Nanobody design against ribonuclease VapC

The target is ribonuclease VapC from Actinomycetota.

Target sequence: MIVDASAIVAIVLDAPHSEQLAELVLDATAPKMSAATAVEVSAVLTRRLRPEDQRRVERLLDVWEVELVPFDAEQAAIACTAYRDFGRGSGHPAALNLGDCYSYALADVTGEPLLFAGDDFVHTDVTAAYPG

Starting nanobody, numbered sequentially rather than by an antibody scheme: QVQLQESGGGLVQPGGSLRLSCAASGDFLFINTMGWYRQAPGHQRELVAVKSRTGAAKYTESVKGRFTISRDNARKMVYLQMNSLKPEDTAVYYCNALALVRRGGLMLIDDYWGQGTQVTVSS

Backbone model:
Amino acid sequence: MIVDASAIVAIVLDAPHSEQLAELVLDATAPKMSAATAVEVSAVLTRRLRPEDQRRVERLLDVWEVELVPFDAEQAAIACTAYRDFGRGSGHPAALNLGDCYSYALADVTGEPLLFAGDDFVHTDVTAAYPG
Amino acid sequence: QVQLQESGGGLVQPGGSLRLSCAASGDFLFINTMGWYRQAPGHQRELVAVKSRTGAAKYTESVKGRFTISRDNARKMVYLQMNSLKPEDTAVYYCNALALVRRGGLMLIDDYWGQGTQVTVSS
């Protein structure tokens, strides 16, 4: 199971479906996240949380044993194609941002389902880990 | 808040057995891990055994083969079966839970501890 930044942000900020998203991560055998996505998570939450709570999020990913997968050239090529095909300005309803393409690439390379919040990825060819 | 209630400590002879129990209660969404730590006088608190929600167990080397951790997720219980007890096992044993809780509009993970139960192994 590949974990997108939107899932972690939704869990931490107690957004809609936060409990269902959390349960799926807790019960996952080998949850993975792109190392690039981990930077995105850190950046988003640094703006929203006190330093004390930021450390708790870092602990959360560690305790859940989320493997950070290096972002490599194969993933970069896939992310470039995904941004062209599904990105903002493409005209595609997914309207993926750059960060979404990191998660897309890892899901495509691994063939694993993607855990996300929101509507962007539902318009792509990724398999949803949480169908809504 | 999560509350942890331990039971089952006591005095036992070398080679004897004890079974520790711990119940979790309170305001939590999920318990990620439950486990046992111990602290002898003048020593740091050390891990004894921990068990994840998915059932994986980890033990400190000195207790492998003698201690068995088990967990009842439905009852929010963790147990430590301690066999072949040695004087070196004498310590206060603390239940620990790592729980996901709502706090201040956030969902965060945090540690919770019991009050401890004394285990004494002596002749």
């Amino acid at each position: 199971m590949i974990v997108d930044a939107s899932a972690i942000v939704a869990i931490v900020l107690d957004a809609p479906h936060s409990e269902q998203l959390a349960e799926l991560v807790l019960d996952a055998t080998a949850p993975k996240m792109s190392a690039a996505t981990a930077v995105e998570v850190s950046a988003v939450l640094t703006r929203r949380l006190r330093p004390e709570d930021q450390r708790r999020v870092e602990r959360l990913l560690d305790v859940w044993e989320v493997e950070l997968v290096p972002f490599d050239a194969e993933q970069a090529a896939i992310a470039c194609t995904a941004y062209r095909d599904f990105g903002r300005g493409s005209g595609h309803p997914a309207a993926l941002n750059l960060g979404d393409c990191y998660s897309y690439a890892l899901a495509d390379v691994t063939g694993e389902p993607l855990l996300f919040a929101g509507d962007d990825f539902v318009h792509t060819d990724v398999t949803a880990a949480y169908p809504g | 808040q999560v509350q942890l209630q331990e039971s089952g400590g006591g005095l036992v002879q070398p080679g004897g057995s004890l079974r520790l129990s711990c119940a979790a209660s309170g305001d939590f969404l999920f318990i990620n891990t439950m486990g046992w730590y111990r602290q002898a006088p003048g020593h740091q608190r050390e891990l004894v055994a921990v068990k994840s929600r998915t059932g994986a167990a980890k033990y400190t080397e000195s207790v492998k083969g003698r201690f068995t951790i088990s967990r009842d997720n439905a009852r929010k219980m963790v147990y430590l079966q301690m066999n072949s007890l040695k004087p070196e096992d004498t310590a206060v044993y603390y239940c620990n839970a790592l729980a996901l809780v709502r706090r201040g509009g956030l969902m965060l993970i945090d540690d919770y501890w019991g009050q401890g139960t004394q285990v004494t192994v002596s002749s």

All structures and binding effects described here are computed, and none has been measured.

1. The starting binder, which serves as the baseline, receives F to W at position 30 (CDR1), and L to R at 98 and R to G at 102 (both CDR3). F30 packs against target E23 and L26, L98 touches target V63, and R102 forms salt bridges with target D14 and E19. The mutant is predicted to be severely damaging. No reliable binding mode emerges. Removing the salt bridges may contribute, but the changes cannot be separated.

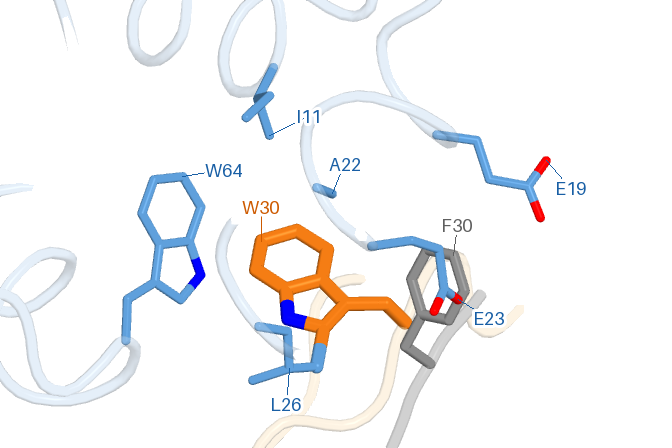
F to W at position 30 near target E23, L26 and W64, with the old side chain gray, the new one orange and target residues blue. The close-ups each come from a single predicted structure, whose polar contacts are dashed; the discussion ignores those that don't recur across predictions.

2. This mutant combines L to F at position 29, R to K at 53 (CDR2) and L to W at 108. L29 rests on target E19 and L108 on target R56, while R53 pairs with target E23 and D27 and lies against L26. The combination is computed to be unfavorable. Both aromatic rings keep the old partners, but K53 retains only the E23 salt bridge, and binder M107 leaves target S18. No single cause stands out.

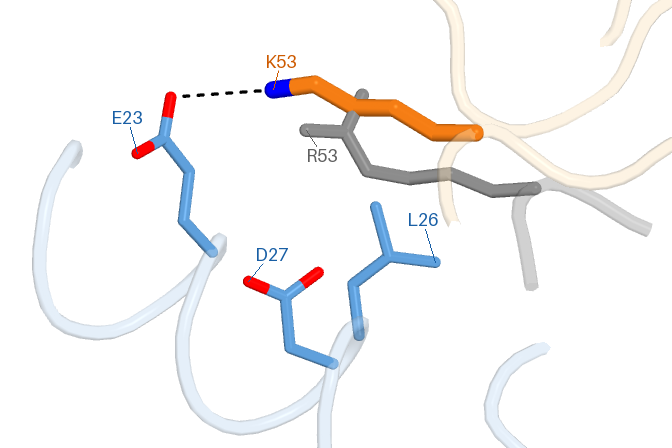
R to K at position 53, with target E23, L26 and D27.

3. The only change is F to N at position 30, where the ring lies against target E23 and L26. It is predicted to destabilize the complex. N30 still reaches L26 and hydrogen-bonds to E23, but a small amide probably cannot replace the broad nonpolar surface of a ring.

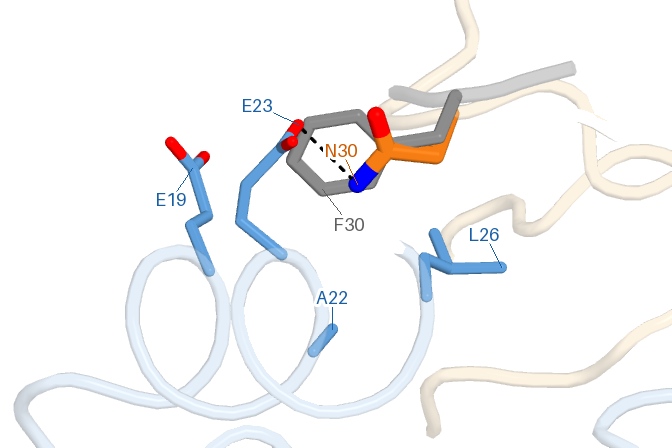
F to N at position 30, with target E19, A22, E23 and L26.

4. R to P at position 102 replaces the arginine that pairs with target D14 and E19. The predicted damage is large. P102 makes no lasting contact, and elsewhere binder F30 loses target E23 and binder R53 loses target D27. The acidic pair likely needs a positive partner, although proline may also distort CDR3.

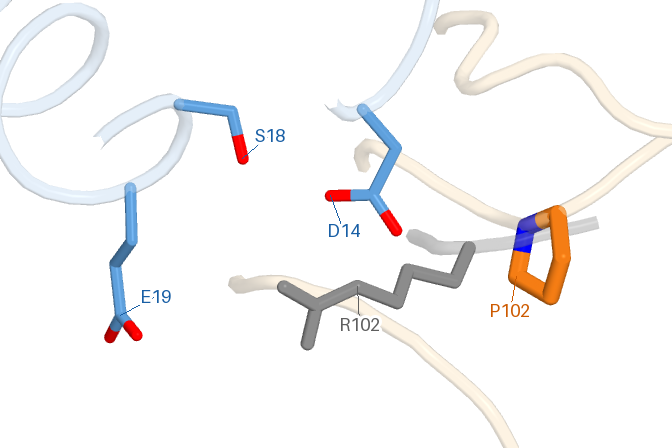
R to P at position 102, with target D14, S18 and E19.

5. The changes are R to Y at position 53, R to V at 102 and L to F at 106. R53 pairs with target E23 and D27, R102 pairs with target D14 and E19, and L106 sits against target L13, L49 and D53. This set is computed to be highly unfavorable. The binder has no dependable placement, so new contacts cannot be read. Losing R102 is again a plausible contributor.

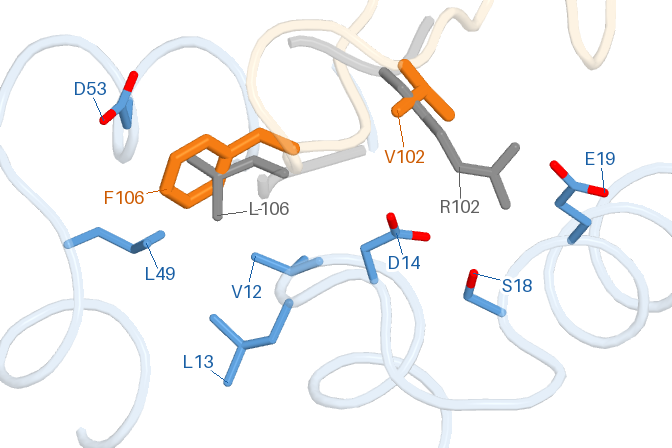
L to F at position 106 and R to V at 102, with target L13, D14, E19 and L49.

6. L to F at position 106 comes with L to Q at 108. L106 touches target L13, L49 and D53, and L108 lies along target R56. The pair is predicted to be damaging. F106 keeps L13 and L49 but loses D53, while Q108 stays on R56 and adds a hydrogen bond to it. The ring may fit less well, or the amide may be too polar for this spot.

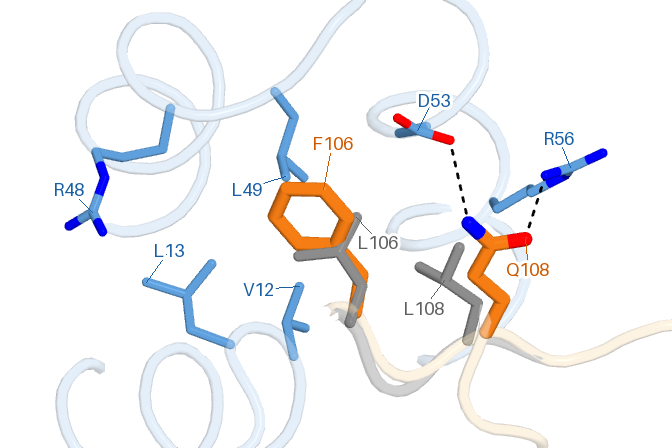
L to F at position 106 and L to Q at 108, with target L13, L49, D53 and R56.

7. D to W at position 111 replaces the salt-bridge partner of target R59. The mutant is predicted to destabilize the complex. W111 finds no steady partner, and binder N32 and L100 lose target V63 and W64, respectively. New packing by binder M107 and I109 apparently does not make up for the missing charge pair.

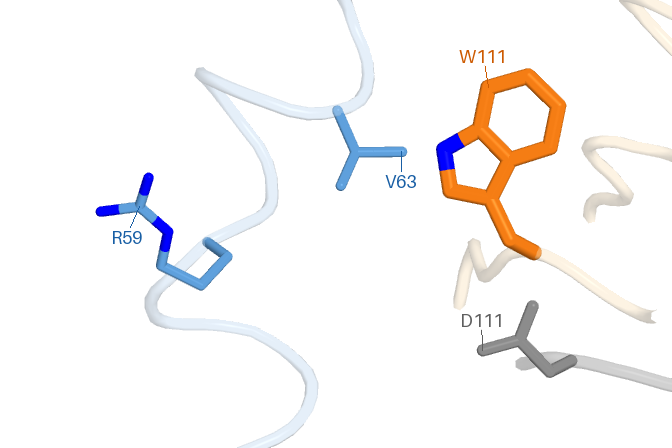
D to W at position 111, with target R59 and V63.

8. This mutant has R to I at position 53 and D to W at 110. R53 forms salt bridges with target E23 and D27 and touches L26, and D110 pairs with target R56. The changes are predicted to be advantageous, and the mutant becomes the baseline. I53 keeps only L26, and W110 packs on R56, as aromatic rings often do on arginine. Binder L98 moves from target V63 to R59, binder L100 and L108 gain target L60 and V12, and binder R103 no longer sits near the like charge of target R56. Better packing and less repulsion may outweigh the lost salt bridges, though neither change is tested alone.

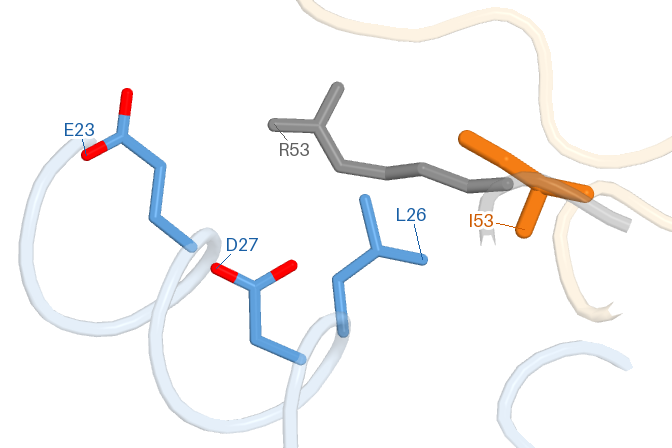
R to I at position 53, with target E23, L26 and D27.

9. L to I at position 29 alters a side chain resting on target E19. It is predicted to be tolerated, with essentially no change, so the baseline keeps leucine. I29 touches the same residue, as might be expected for an isomer of similar size and hydrophobicity.

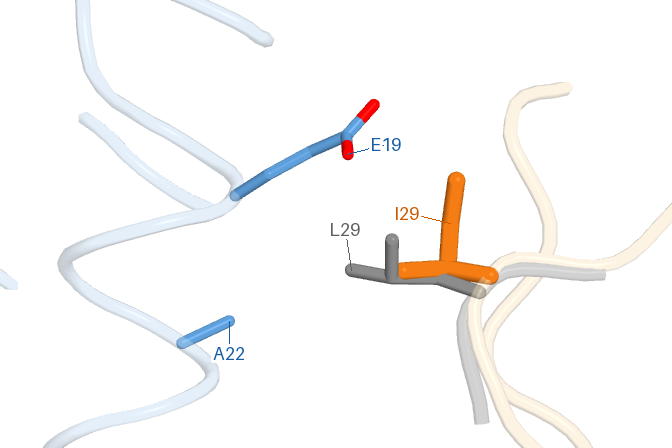
L to I at position 29, with target E19 and A22.

10. The changes are L to D at position 98, R to T at 102 and G to P at 105. L98 packs on target R59, R102 pairs with target D14 and E19, and G105 only grazes target V12, L13 and D14. The mutant is computed to be unfavorable. D98 forms a salt bridge with R59, but T102 merely brushes D14, and P105 adds no contact. The new charge pair probably cannot offset those lost at 102.

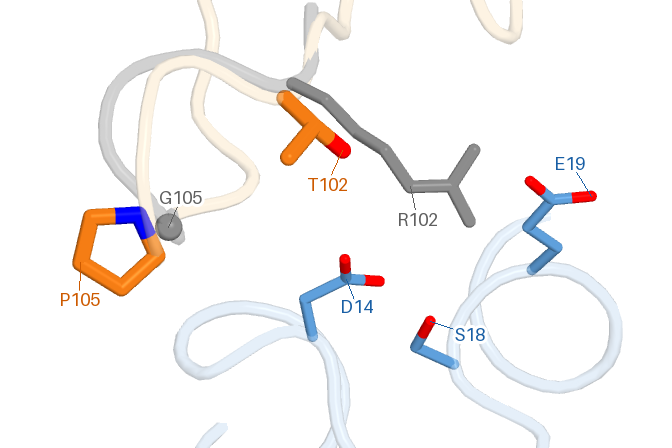
R to T at position 102 and G to P at 105, with target D14, S18 and E19.

11. CDR3 receives L to K at position 106, L to F at 108 and W to F at 110. L106 lies against target L13 and L49, L108 against target V12, D53 and R56, and W110 against R56. The combination is predicted to strongly destabilize the complex. It yields no trustworthy arrangement to inspect. A charge placed among the target's leucines could be costly, but that remains a guess.

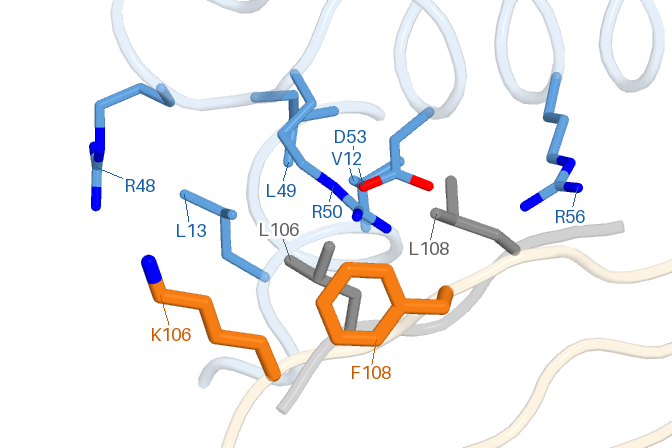
L to F at position 108 and L to K at 106, with target V12, L13, L49 and R56.

12. I to P at position 53 accompanies D to G at 111. I53 touches target L26, and D111 pairs with target R59. The predicted effect is damaging. Both new residues hardly reach those partners, and binder L100 loses target L60. The result fits a need for the acid at 111, although proline in CDR2 may share the blame.

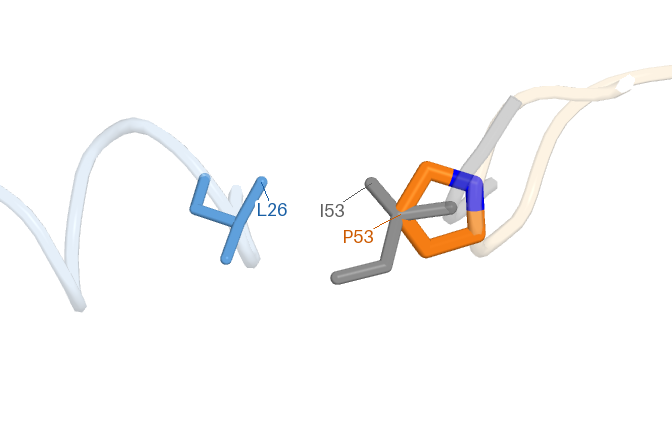
I to P at position 53, with target L26.

13. This mutant carries F to W at position 30, R to Q at 102 and G to L at 105. F30 covers target A22, E23 and L26, R102 pairs with target D14 and E19, and G105 skims target V12, L13 and D14. It is computed to be very unfavorable. W30 keeps only L26, Q102 offers just a hydrogen bond to D14, and L105 gains nothing. Binder L106, M107 and I109 also lose contacts, suggesting that CDR3 sits less securely.

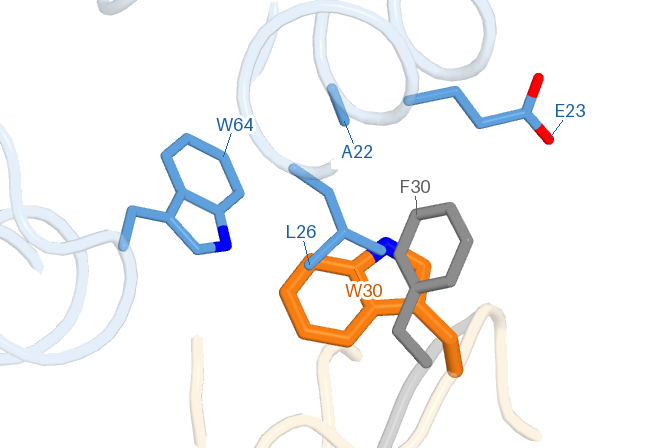
F to W at position 30, with target A22, E23, L26 and W64.

14. The changes are L to F at position 29, F to Y at 30 and I to L at 109. L29 touches target E19, and F30 touches target A22, E23 and L26. I109 packs on target R59 and L60 and makes a backbone hydrogen bond with target R56. The set is predicted to stabilize the complex and becomes the baseline. F29 spreads across E19, A22 and E23, while Y30 keeps L26 and hydrogen-bonds to target W64. L109 retains the old contacts and adds target V63. Fuller coverage of these helices may explain the gain. F29 also appears in mutant 2, so its value may depend on the accompanying changes.

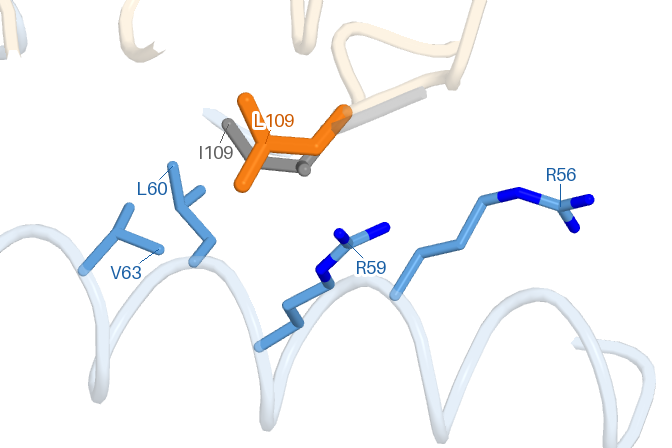
I to L at position 109, with target R56, R59, L60 and V63.

15. N to H at position 32 alters a CDR1 residue that touches target V63. The change is computed to be favorable and is carried into the baseline. H32 packs on the same valine, while binder I53 loses target L26. The ring may fit better than the amide, but the contacts do not explain the gain.

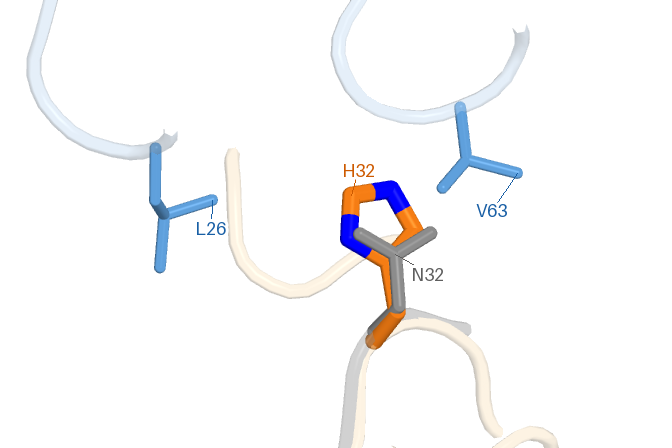
N to H at position 32, with target L26 and V63.

16. This mutant has F to M at position 29, L to M at 100 and L to M at 108. F29 covers target E19, A22 and E23, L100 touches target L60, and L108 touches target V12, D53 and R56. It is predicted to be damaging. The methionines keep all these partners, with M100 adding target W64 and M108 adding target V57, though binder L109 loses target R59. Wider contact does not account for the outcome, and methionine's flexibility may carry a cost.

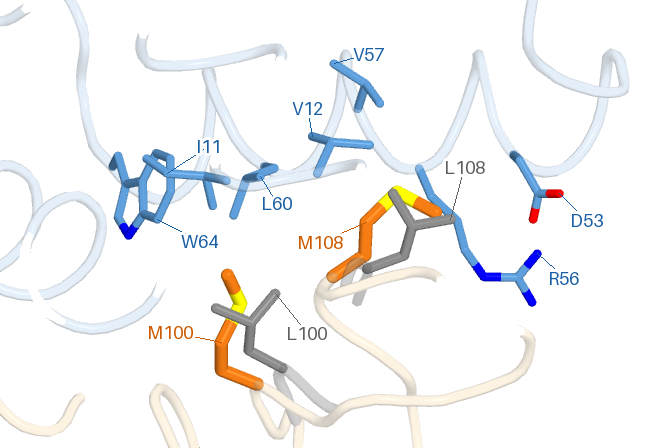
L to M at positions 108 and 100, with target V12, R56, V57, L60 and W64.

17. F to M at position 29 joins Y to F at 30 and L to I at 98. F29 lies on target E19, A22 and E23, Y30 touches target L26 and hydrogen-bonds to W64, and L98 packs on target R59. The mutant is predicted to destabilize the complex substantially. M29 loses A22, F30 touches L26 and W64 without the hydrogen bond, and I98 stays on R59. The CDR1 losses may be responsible, even though binder H32 gains a hydrogen bond to the backbone of target V63.

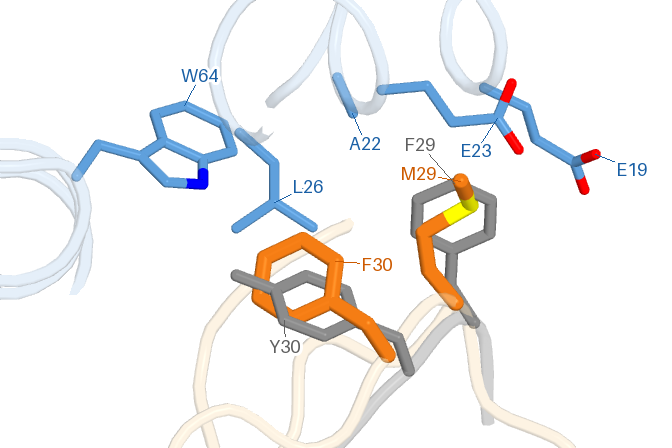
F to M at position 29 and Y to F at 30, with target A22, L26 and W64.

The best design overall is mutant 15, which differs from the start by F29, Y30, H32, I53, L109 and W110. It is computed to be far more favorable than the starting nanobody, and its interface is modelled with confidence.

Final sequence: QVQLQESGGGLVQPGGSLRLSCAASGDFFYIHTMGWYRQAPGHQRELVAVKSITGAAKYTESVKGRFTISRDNARKMVYLQMNSLKPEDTAVYYCNALALVRRGGLMLLWDYWGQGTQVTVSS

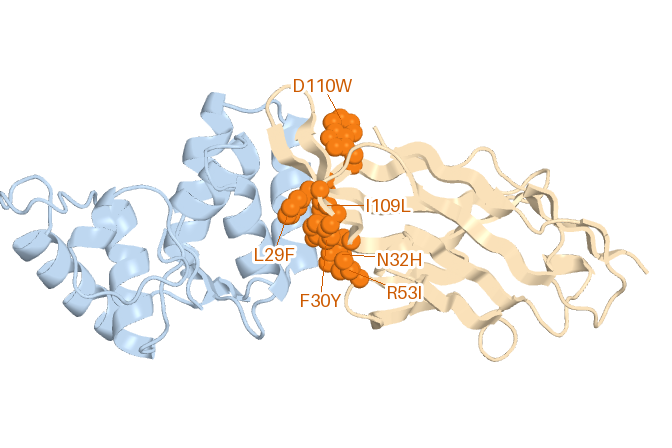
The final complex, with the target pale blue, the binder pale orange and side chains that differ from the start as orange spheres.

Against this target, the predictions favor a largely hydrophobic CDR3 held by charge pairs. Binder R102 meets target D14 and E19, and binder D111 meets target R59. Every mutant that replaces either residue fares worse.

For packing, the predictions favor keeping leucine at binder position 106 against target L13 and L49, at 108 against V12, D53 and R56, at 98 against R59 and at 100 against L60. Binder M107, never varied, packs on target I11 and S18 and makes a backbone hydrogen bond with V12. Binder L109 covers target R59, L60 and V63, and binder W110 lies on target R56.

In CDR1, the predictions favor rings: F29 over target E19, A22 and E23, Y30 on target L26 with its hydrogen bond to W64, and H32 on target V63. Of the retained changes, only H32 is tested alone. The starting salt bridges at binder positions 53 and 110 appear dispensable.

The predictions argue against removing the charges at 102 and 111 or putting a small polar residue at 30. With less certainty, because these changes only come in combinations, they also disfavor tryptophan at 30, methionine at 29, and aromatic or polar replacements at 106 and 108.